The target is a VRR-NUC domain-containing protein from Actinomycetes: MILKWSEEQLQNHVISTARALGWIHYHTHNSRRSPVGFPDLVLVHPEKKICLVRELKTEKGRFRPMQQDWLDGLKSAGIDAGVWRPSDVVSQRVQLELSAGTSYGSGYVQRYMTGVPNSQGVKP

The starting binder is a nanobody, numbered sequentially: EVQLVESGGGLVQPGRSLTLSCAASGFTVSTAVLGWYRQAPGKQRELVAAINSRGTNYADSVKGRFTISRDNAKNSIYLQMNSLRPEDTALYYCAASIPDSPELYWGQGTQVTVSS

All structures and binding effects here are computed, not measured.

What do A50E in the binder's CDR2 loop and P102L in its CDR3 do?

Prediction: Computed binding goes down. In the starting template, A50 rests against target S99 and A100, while the P102 backbone hydrogen-bonds to target R93. Glutamate may be too large or too charged for alanine's spot, but the variant has no reliable pose to confirm this.

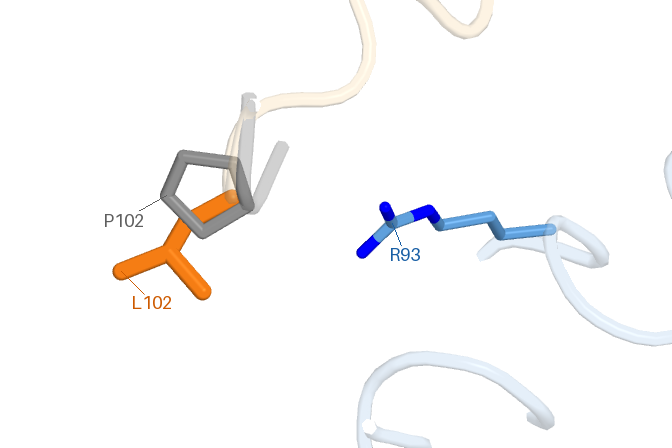
P102L overlaid on the template's pose near target R93, with the old side chain gray, the new one orange and target residues blue. In every panel, a dashed line is a polar contact in that particular model; a bond that most other predictions lack is treated as absent in the text.

How do S53H and N57L, both in CDR2, fare?

Prediction: The pair underperforms in silico. S53 has no steady partner, and N57 touches target S99. The variant cannot be placed confidently, so the cause stays open.

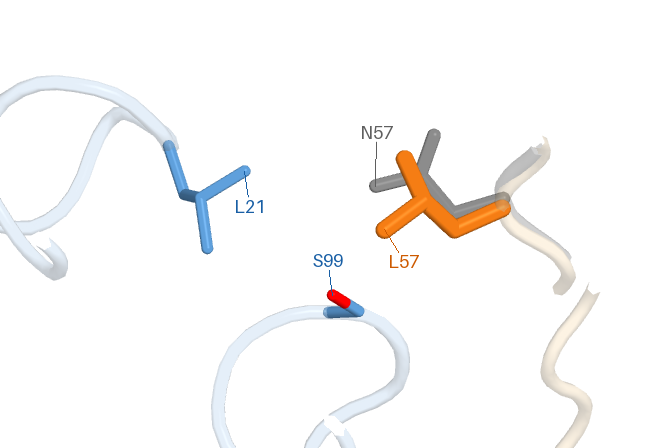
N57L overlaid on the template's pose, beside target L21 and S99.

What about N52L alone, in the same loop?

Prediction: Computed binding drops. N52 hydrogen-bonds to the backbone of target A100 and G101, which a leucine side chain cannot do. That plausibly explains the loss, though the new pose is uncertain.

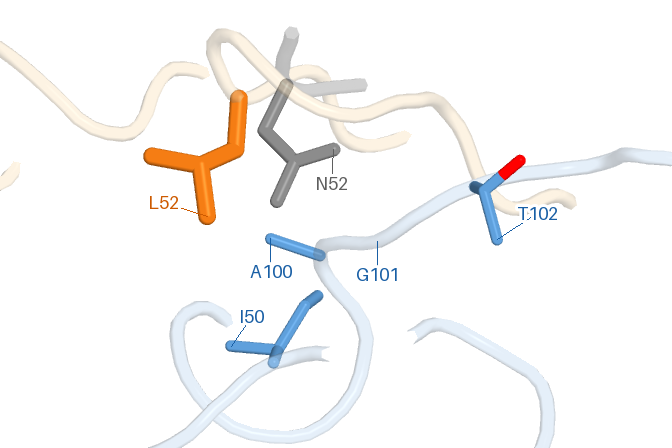
N52L with target I50, A100, G101 and T102.

What happens with V33T in CDR1 and P99D in CDR3?

Prediction: This variant underperforms in silico. V33 lies against target L96 and T102, while P99 only grazes target Y104. Both replacements add polarity, but no dependable pose emerges to show which matters.

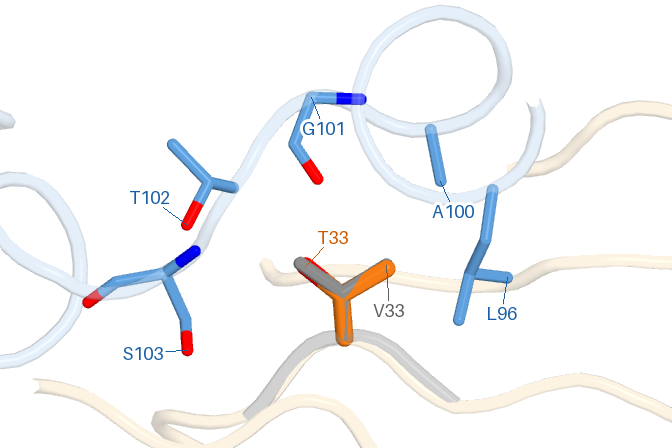
V33T overlaid on the template's pose, near target L96 and T102.

How do two valines, A50V and P99V, compare with the template?

Prediction: Computed binding falls. The pose is again unresolved. Branching at position 50 might crowd target S99 and A100, although removing proline could also loosen CDR3.

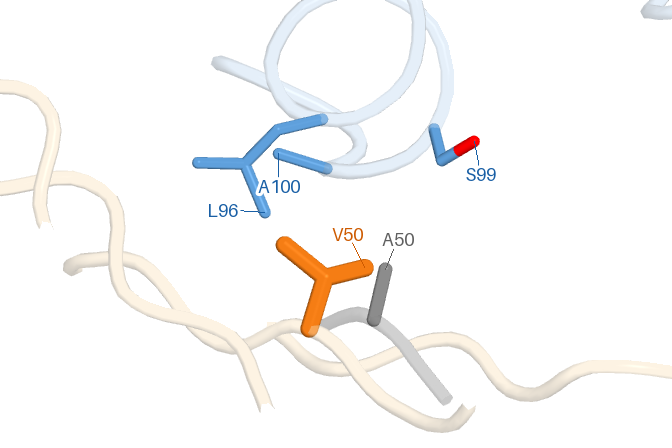
A50V with target L96, S99 and A100.

And two methionines, A50M and R54M?

Prediction: They underperform in silico. Binder R54 leans on target I50 in the template; the variant finds no convincing placement. All the larger residues tried at position 50 accompany losses, suggesting limited room, but none is tested alone.

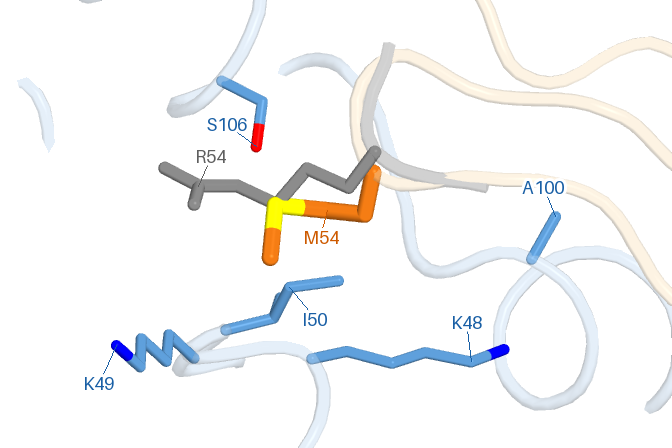
R54M overlaid on the template's pose, near target K48, K49 and I50.

What does P99R do by itself?

Prediction: Computed binding goes up, and this becomes the template. Where proline merely brushed target Y104, arginine hydrogen-bonds to the backbone of target K75 and I79. Its long reach and donor groups, which aspartate and valine side chains lack, probably suit those carbonyls.

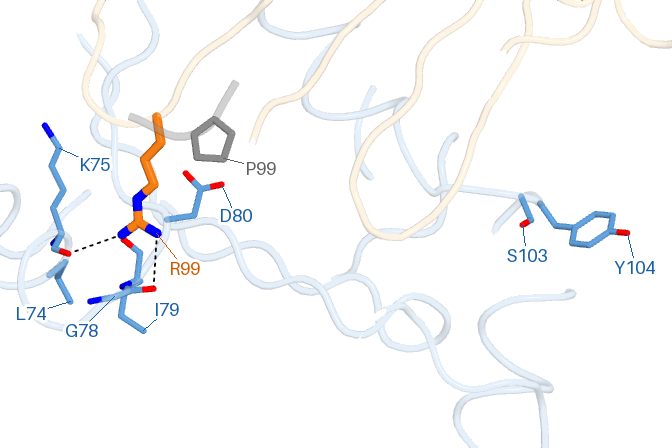
P99R with target K75, I79 and Y104.

What comes of pairing V33T with S101R in CDR3?

Prediction: The pair outperforms the template in silico and is carried forward. Threonine, shaped much like valine, keeps the contact with target L96. Position 101 goes from skimming target R93 to bonding with it through the binder's backbone. That may reflect a better loop position, though neither substitution is isolated.

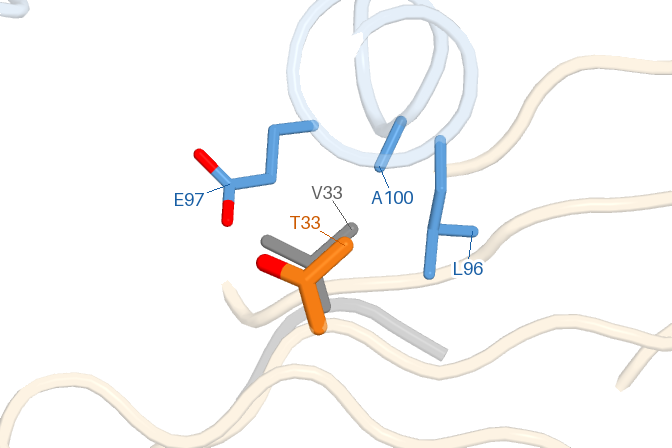
V33T with target L96, E97 and A100.

How about L34N in CDR1 together with N57D?

Prediction: Computed binding declines. Either residue at 34 hardly reaches target L96. D57 trades hydrogen bonds with target S99 and T102 for a salt bridge to target K48. Elsewhere, binder R54 gains a salt bridge to target D80, and binder N52 loses its hydrogen bond to target A100. The new charge pairs apparently fall short of compensating.

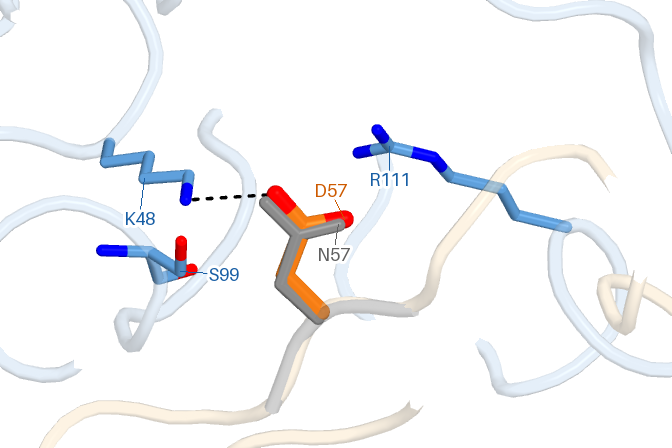
N57D near target K48 and S99, with the template overlaid on the new pose.

What is the effect of T33R?

Prediction: It underperforms badly in silico. Threonine's contact with target L96 gives way to salt bridges with target D80 and E97, but arginine also lands near the target's own R54. Repulsion and bulk likely outweigh those bridges.

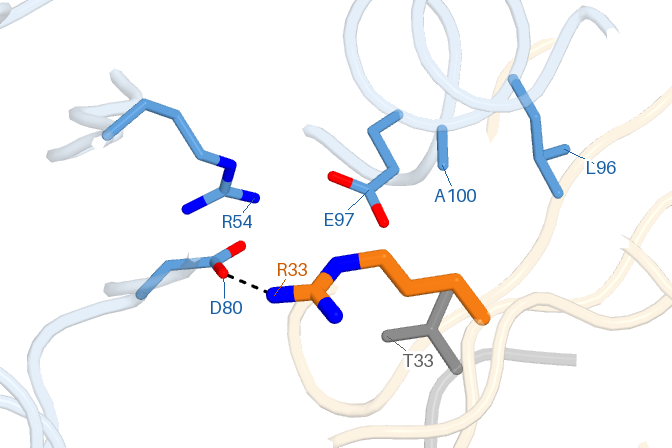
T33R with target R54, D80, L96 and E97.

What if L34N comes with T56S in CDR2?

Prediction: Computed binding rises, and both substitutions join the template. N34 remains marginal to target L96. S56 keeps threonine's backbone-to-backbone hydrogen bond with target S103 and adds one with target G101. Binder R54 and N52 gain and lose the same bonds as in the earlier L34N trial, so the difference may lie in the smaller serine or in retaining N57.

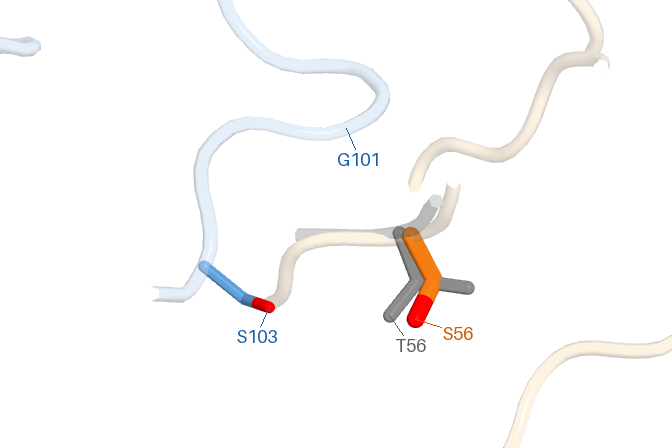
T56S with target G101 and S103.

Where do N57D and P102E take the design?

Prediction: The variant outperforms the template by a wide margin in silico and replaces it. D57 exchanges contacts with target S99, T102 and S103 for a salt bridge to target K48. E102 settles against target V83, giving up proline's backbone bond to target R93. Binder R54 and S56 gain backbone bonds to target T102 while losing their respective links to target D80 and G101. Since N57D also appeared in a losing pair, it cannot simply take the credit.

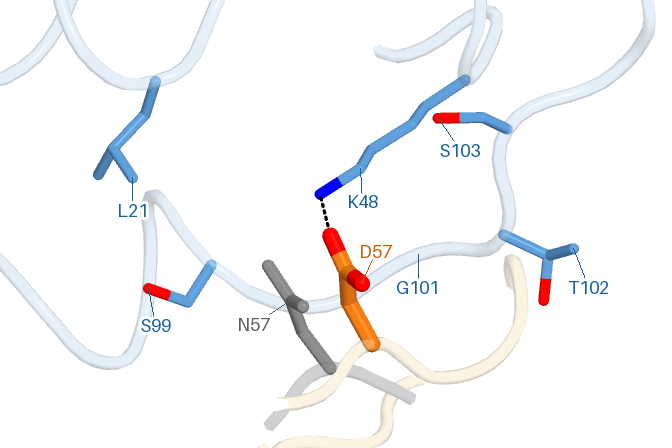
N57D with target K48, S99, T102 and S103.

What follows from R99S and E103Y in CDR3?

Prediction: Computed binding falls steeply. Serine loses arginine's hold on target K75 and I79, probably for lack of reach, while position 103 stays peripheral near target R93. The pose shifts, and CDR2 loses its bonds to target T102 and K48.

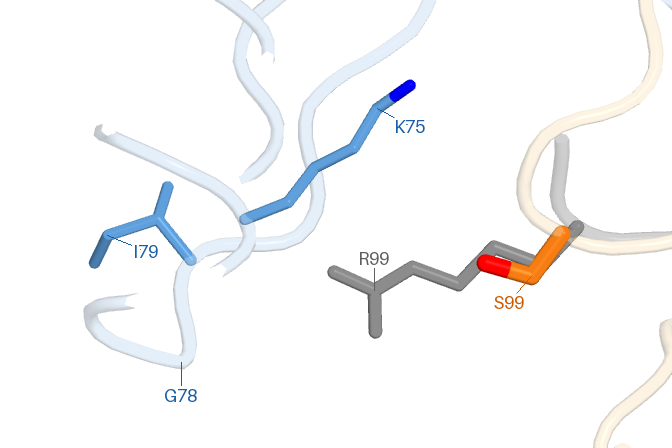
R99S with target K75, G78 and I79.

How does the template respond to T33Q plus S97T in CDR3?

Prediction: The result is far weaker computed binding. Position 33 moves from target L96 to E97. T97 keeps serine's hydrogen bond to target E97 and adds contact with L96, but drops the bond to target R93. CDR2 also loses backbone bonds to target G101 and T102, perhaps displaced by the added bulk.

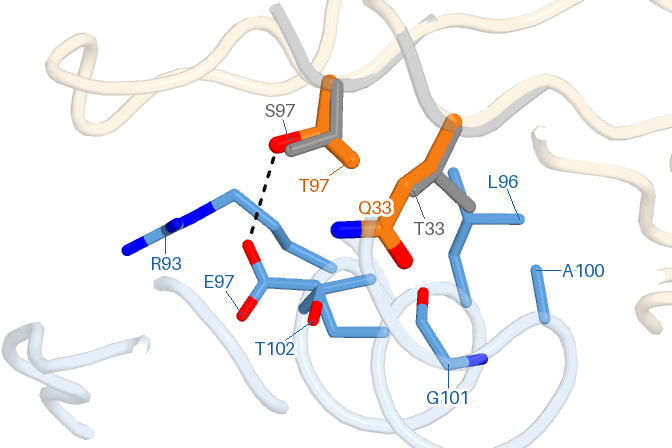
S97T and T33Q near target R93, L96 and E97, with the template overlaid on the new pose.

What do R54T and D57Y change?

Prediction: Computed binding goes down. T54 still touches target I50 but lacks arginine's bonds to the backbone of target K49 and T102. Y57 rests on target S99, with no charge to pair with target K48. Binder S56 gains backbone bonds, seemingly too little to offset these losses and that of binder R99's bond to target I79.

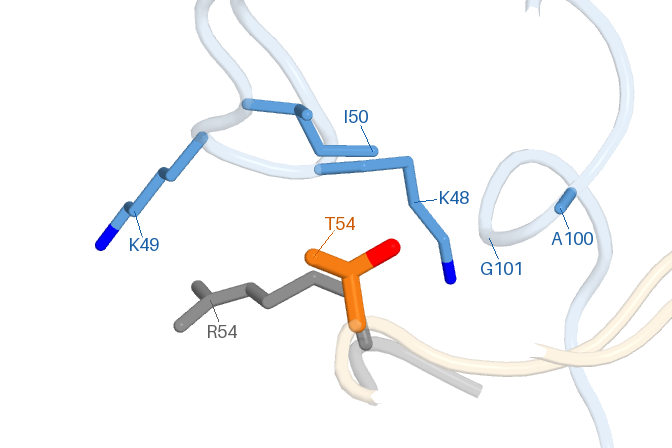
R54T with target K48, K49 and I50.

What about T33Y combined with N52L?

Prediction: The combination underperforms heavily in silico. Tyrosine spreads beyond target L96 onto E97 and A100 and hydrogen-bonds to target D80, while leucine barely keeps asparagine's contact with target A100. The pose moves and binder R54 loses its bond to target T102, suggesting that the ring fits only at CDR2's expense.

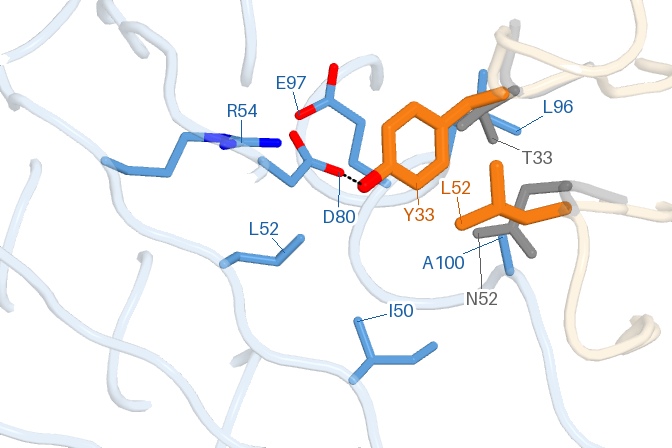
T33Y and N52L with target D80, L96, E97 and A100.

What does reversing a charge with E102K do?

Prediction: Computed binding drops sharply. Lysine leaves target V83, and in a shifted pose the backbones of binder I98, R101 and K102 all bond to target R93. Binder S56 loses its bond to target T102. Negative charge may suit this spot near R93 better, although E102 shows no salt bridge to account for it.

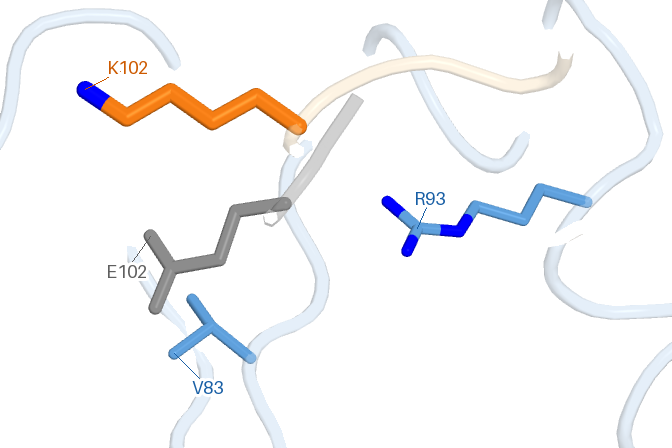
E102K with target V83 and R93.

The best design carries V33T, L34N, T56S, N57D, P99R, S101R and P102E, and far outperforms the start in silico, with a confidently modelled interface: EVQLVESGGGLVQPGRSLTLSCAASGFTVSTATNGWYRQAPGKQRELVAAINSRGSDYADSVKGRFTISRDNAKNSIYLQMNSLRPEDTALYYCAASIRDREELYWGQGTQVTVSS

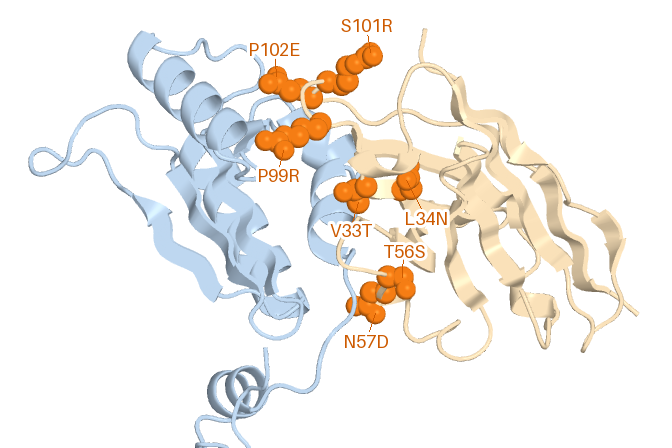
The final complex, with the target pale blue, the binder pale orange and side chains that differ from the start as orange spheres.

The predictions favor a binder that covers the target's Q92 to T102 stretch and anchors on either side. In CDR3, that means a long hydrogen-bond donor, R99, reaching the backbone of target K75 and I79, the one gain traced to a single substitution. Beside it, D100 pairs with target K75, small S97 bonds to target R93 and E97, and position 102 prefers glutamate to lysine against target V83.

In CDR2, the favored arrangement has R54 on target K49 and I50, acidic D57 facing target K48, and the backbone of 54 to 56 bonded to target G101 and T102. Compact T33, A50 and N52 fit against target L96, S99 and A100. Framework Y37, R45 and L47 hold target Q92, Q95 and L96, though no trial varies them.

The predictions disfavor bulk at binder position 33 and probably 50, leucine at 52, a short side chain at 99 and lysine at 102. New contacts alone are a poor guide: several variants gain them and still lose computed binding as contacts elsewhere come apart.